Nanobody edits against a DUF1830 domain-containing protein

The target was a DUF1830 domain-containing protein from Pleurocapsales.

Target sequence: MPLNEQVVIDQTVNNMLCYYVNSTSKTQLIQVTDDLKVYWKKIVFPQQRILFEAVPEFKLEIQNNQPENIRVTKTILCQKLKVN

Starting nanobody, numbered sequentially like the target: QVQLVQSGGGLVQAGGSLRLSCAASVRLSDIAIMGWYRQAPGKQRELVADIYNHGNPRYADSGKGRFTISRDNAKNTVYLQMNRLKPEDTAVYYCHAEFLSEGGEEAWGQGTQVTVSS

All structures and binding effects described here came from computation, and none was measured.

Round 1. D50->I changed a CDR2 aspartate of the binder that formed a salt bridge with R49, on a strand of the target. Against the starting design, the variant was predicted to be far worse, and it was dropped. The model could not place it reliably on the target. Isoleucine has no charge to pair with arginine, so losing the salt bridge was the likely cause.

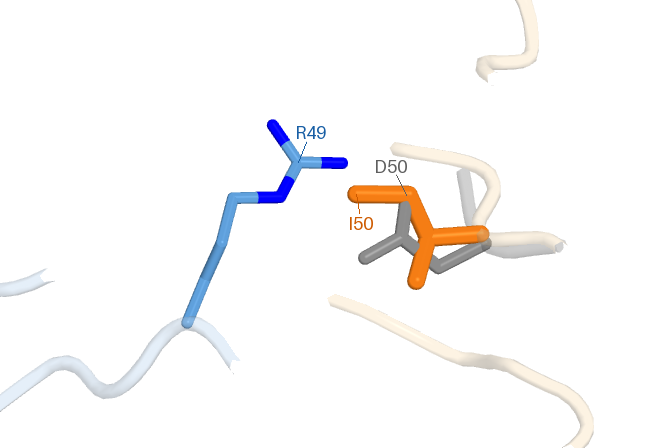
D50->I laid onto the earlier design's pose near target R49, with the old side chain in gray, the new one in orange and target residues in blue. Only one of the repeated predictions is pictured each time, with dashes for its possible hydrogen bonds; only those that persist from model to model count as bonds in the text.

Round 2. D50->Q replaced the same partner of target R49 with a neutral amide. The result was a far worse predicted binder, also dropped. Its position on the target was again uncertain. Glutamine can form hydrogen bonds but is uncharged and longer than aspartate, which suggested that polarity alone was not enough here.

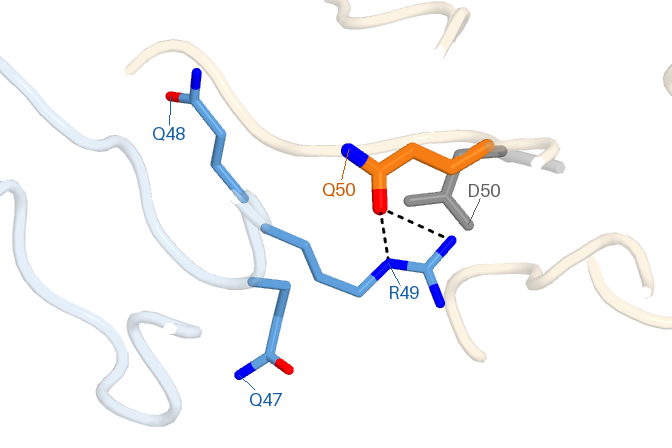
D50->Q with target Q47, Q48 and R49.

Round 3. I33->E altered a CDR1 residue that lay against target R49 and L51. There was reason to expect much weaker binding, and I33 was retained. No dependable binding pose emerged. Although glutamate could in principle pair with R49, isoleucine probably served as a nonpolar cover for L51 and the arginine's hydrocarbon stem, a setting in which a charge would be costly to bury.

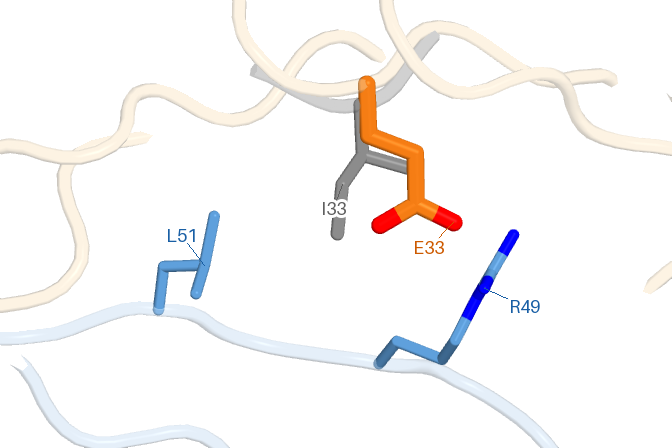
I33->E laid onto the earlier design's pose, with target R49 and L51.

Round 4. S101->D changed a CDR3 residue whose backbone was hydrogen-bonded to the backbone of target E53. Predicted affinity went down, and the edit was discarded. The modelled complex was too uncertain to show new contacts. A larger side chain may have disturbed the backbone pairing, and a negative charge near E53 may have added to the cost.

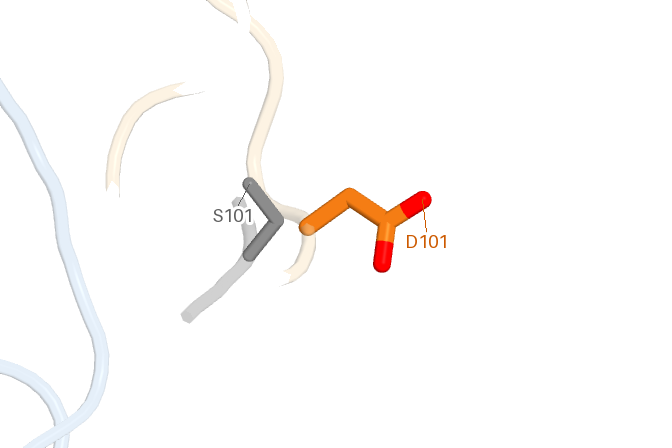
S101->D, with no target residue close enough to be drawn.

Round 5. G104->E added a side chain to a CDR3 glycine that made a backbone hydrogen bond to target K42. Relative to the starting design, still the best design so far, the variant was predicted to be worse and was not kept. It had no well-defined pose, so nothing showed the glutamate pairing with the lysine. The side chain may have been too large for this part of the loop.

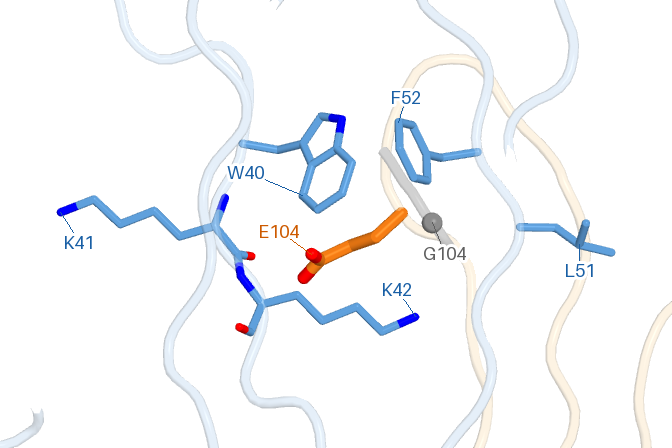
G104->E with target W40, K41, K42, L51 and F52.

Round 6. E106->G removed a CDR3 side chain that rested against target K42 and hydrogen-bonded to target Q48. The edit brought essentially no change in predicted binding and was not adopted. Glycine only grazed K42, and the bond to Q48 was gone. The glutamate's contacts therefore seemed to add little, as is common when water competes for polar groups.

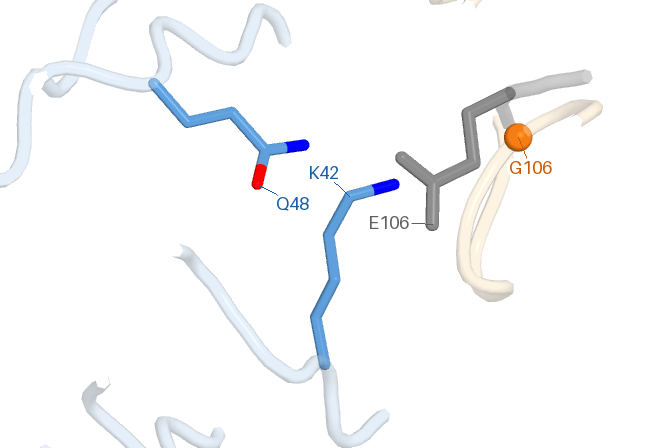
E106->G with target K42 and Q48.

Round 7. I51->L exchanged a CDR2 residue, only marginally in contact with target R49, for its isomer. Binding was expected to be neither stronger nor weaker, and I51 stayed. Leucine made the same faint contact. A conservative change at a position so little involved with the target probably left the interface as it was.

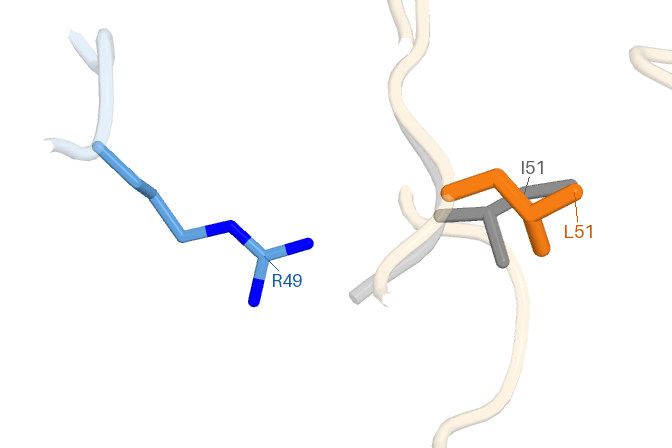
I51->L with target R49.

Round 8. E102->M replaced a CDR3 glutamate that brushed target N15 and E53. Predicted affinity went up, and the variant became the best design so far. M102 settled against E53 and made a backbone hydrogen bond to target W40. The edit plausibly helped by removing a negative charge beside the acidic E53 while supplying a flexible, nonpolar side chain that could fit along the target's surface.

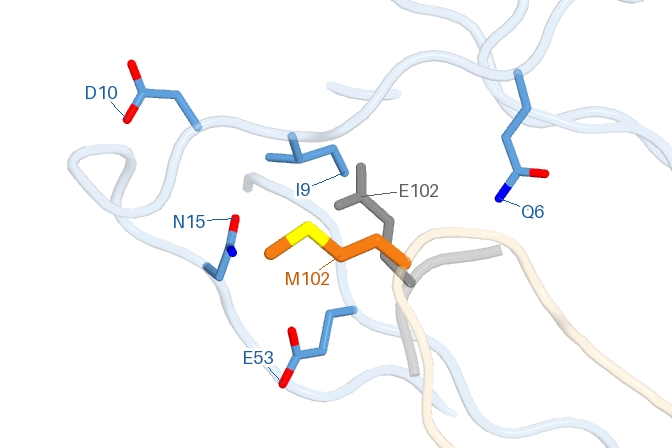
E102->M with target Q6, I9, D10, N15 and E53.

Round 9. D50->E lengthened the binder's acidic side chain, which in the E102->M design both lay against target R49 and formed a salt bridge with it. Compared with the best design so far, the variant was predicted to be worse, and D50 was retained. E50 kept the salt bridge but lost the close fit. Binder Y52 left target L51 to contact and hydrogen-bond with R49, while binder M102 gained contact with target A54. The extra methylene apparently disturbed the arrangement around R49, suggesting that length mattered as well as charge.

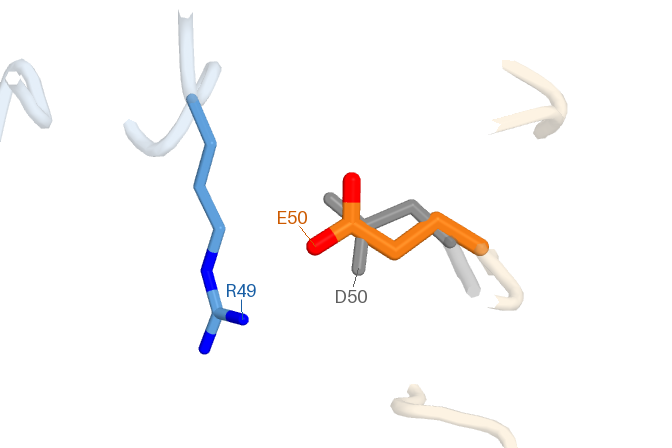
D50->E with target R49.

Round 10. R58->S + G104->F changed two binder loops together. In CDR2, R58 had hydrogen-bonded to the backbone of target Q47 and lain against target R49 despite their like charges, while G104 had made its backbone bond to target K42. The pair gave a worse predicted binder, and neither edit was kept. S58 scarcely reached R49, and F104 contacted target W40, K42 and I50 but lacked the backbone bond. The salt bridge to K42 passed from binder E98 to E106, and E98 bonded to the backbone of target L51. Around R49, binder Y52 gained contact and D50 lost its close fit, while binder H96 lost a hydrogen bond to target Q48. The decline could not be assigned to either edit alone.

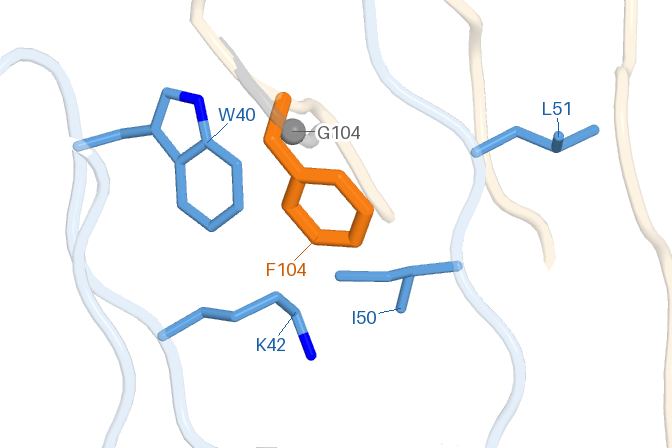
G104->F with target W40, K42, I50 and L51.

Round 11. G103->R placed a long, positive side chain on a CDR3 glycine that had only slight contact with target W40. There was reason to expect stronger binding, and the edit joined E102->M in the best design so far. R103 itself still only skimmed W40. Elsewhere, binder Y52 gained contact with target R49 and M102 with target A54, while H96 lost its bond to target Q48. These contacts did not clearly explain the gain, though replacing a flexible glycine may have steadied the loop.

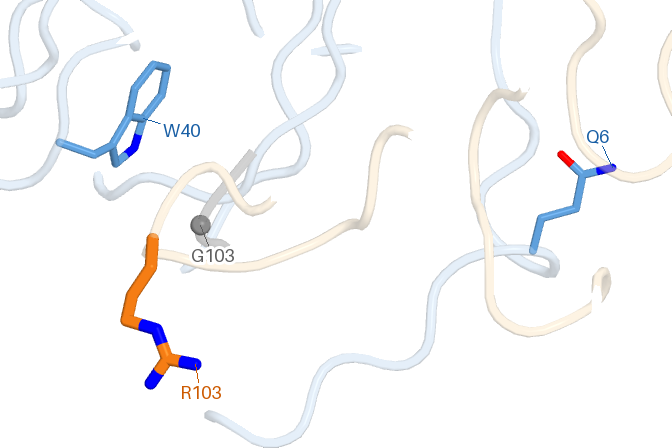
G103->R with target Q6 and W40.

Round 12. S101->F put an aromatic ring on the binder residue that paired, backbone to backbone, with target E53. Predicted affinity fell, and the edit was rejected. F101 made no consistent contact with the target. Neighboring L100 came away from target F52 and E53, and D50 fitted less closely against target R49. Binder H96 and E106 gained hydrogen bonds to target Q48, and E106 a salt bridge to target K42, evidently without making up the loss. Together with S101->D, this suggested that the backbone pairing was best served by a small, neutral residue.

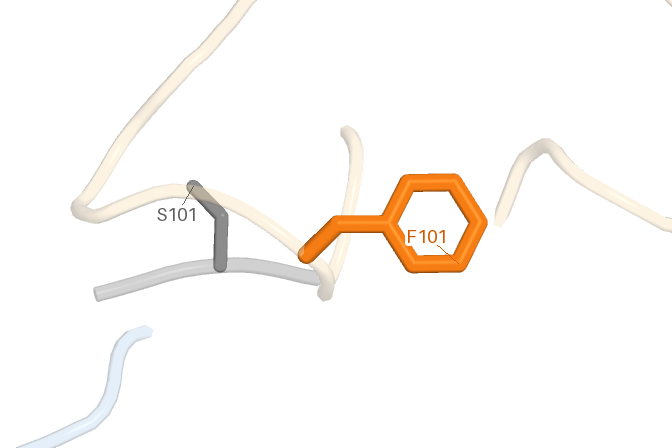
S101->F with the old binder laid onto the new pose and no target residue close enough to be drawn.

Round 13. E98->N + L100->A changed two CDR3 residues. E98 had formed a salt bridge with target K42 and touched target I50, and L100 had lain against target L17, L51, F52 and E53. Against the best design so far, the variant was predicted to be better, and both edits were carried forward. N98 gave up the salt bridge, stayed against I50 and hydrogen-bonded to the backbone of L51. A100 touched only L51, which binder A32 in CDR1 now also reached. The smaller side chains may have let the binder sit closer to this strand, but the edits were not tested separately and neither could be credited alone.

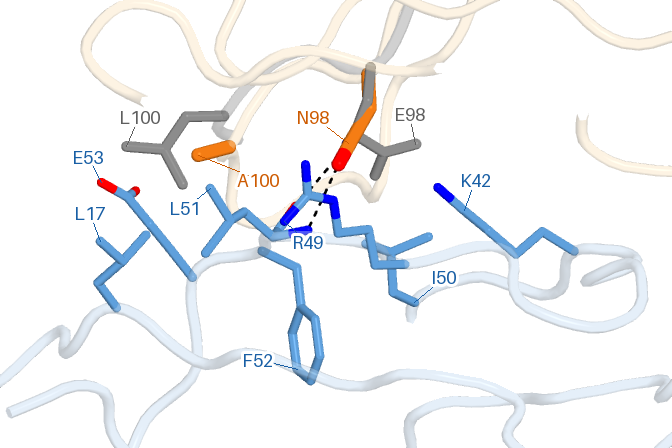
E98->N + L100->A with target L17, K42, R49, I50, L51, F52 and E53.

Round 14. R58->N shortened the CDR2 arginine that bonded to the backbone of target Q47 and lay beside target R49. Predicted binding showed no real change, and R58 stayed. N58 still contacted R49 but lost the bond to Q47, and binder D50 fitted less snugly against R49. Relief from the repulsion between the arginines may have offset these losses.

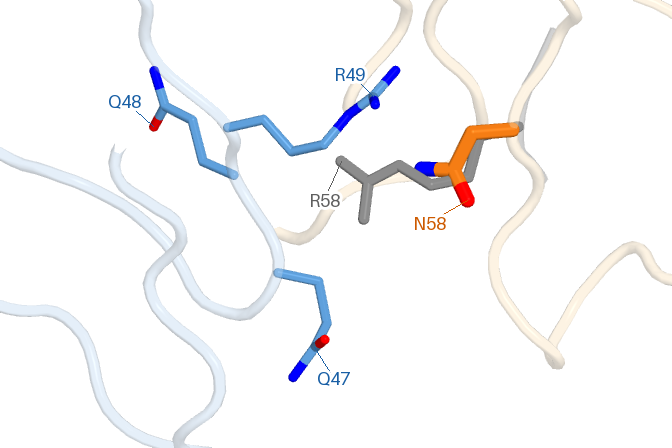
R58->N with target Q47, Q48 and R49.

Round 15. G104->A added a methyl group to the binder glycine whose backbone bonded to target K42. The edit was expected to make binding neither stronger nor weaker, and it was not adopted. A104 preserved that bond and touched target W40 and K42, while binder E106 gained a salt bridge to K42. The position thus appeared to tolerate a small side chain, unlike the larger glutamate, although the added contacts brought no predicted benefit.

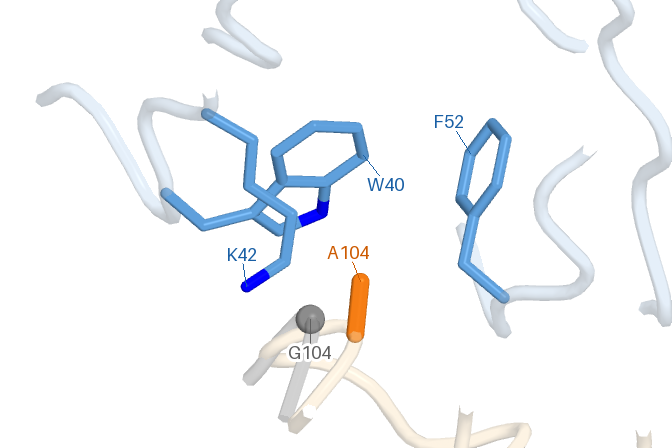
G104->A with target W40, K42 and F52.

Round 16. D50->E was tested again, now with the accumulated CDR3 edits, where D50 still combined close contact and a salt bridge with target R49. Predicted affinity went down, and D50 was kept. E50 again held the salt bridge without the close fit. Binder A32 lost contact with target L51, I33 lost contact with R49, and R58 lost its bond to the backbone of target Q47. The longer side chain probably displaced the surrounding residues, consistent with round 9.

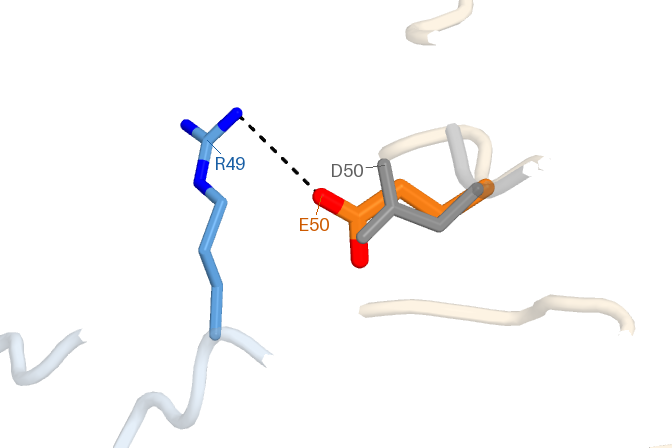
D50->E with target R49.

The best design overall came from round 13 and carried E98->N + L100->A + E102->M + G103->R, all in CDR3. It was predicted to bind far better than the starting design, and its interface was modelled with confidence.

Final sequence: QVQLVQSGGGLVQAGGSLRLSCAASVRLSDIAIMGWYRQAPGKQRELVADIYNHGNPRYADSGKGRFTISRDNAKNTVYLQMNRLKPEDTAVYYCHANFASMRGEEAWGQGTQVTVSS

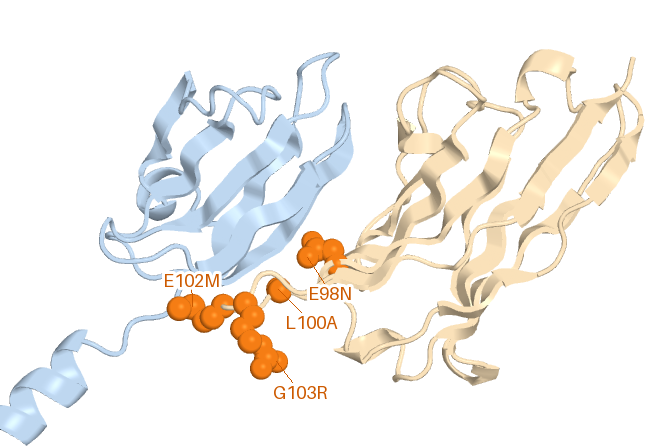
The whole final complex, with the target in pale blue, the binder in pale orange and the side chains that differ from the start as orange spheres.

The predictions favored a binder fitted closely to the target strand running from Q47 to A54, above all around R49 and L51. Target R49 called for a short acidic partner at binder position 50, where aspartate outperformed glutamate, glutamine and isoleucine. The nonpolar I33 covered target R49, I50 and L51, with Y52 and A32 adding contact at L51. Binder framework residues, which were never varied, completed the interface: R45 and W108 against target F45, Y37 against Q48, L47 against Q47, and Q44 hydrogen-bonded to S25 and T27.

In CDR3, the predictions favored asparagine at 98 together with alanine at 100, serine at 101 for backbone pairing with target E53, and glycine or alanine at 104 for the backbone bond to target K42. Methionine was preferred to glutamate at 102, where it finally lay against target N15, E53, A54 and F58, and arginine was preferred to glycine at 103 for reasons that remained unclear. Binder positions 51, 58 and 106 tolerated leucine, asparagine and glycine, respectively, without gain. The changes to avoid were neutralizing or lengthening D50, introducing an acidic side chain at 33, 101 or 104, and placing a bulky ring at 101.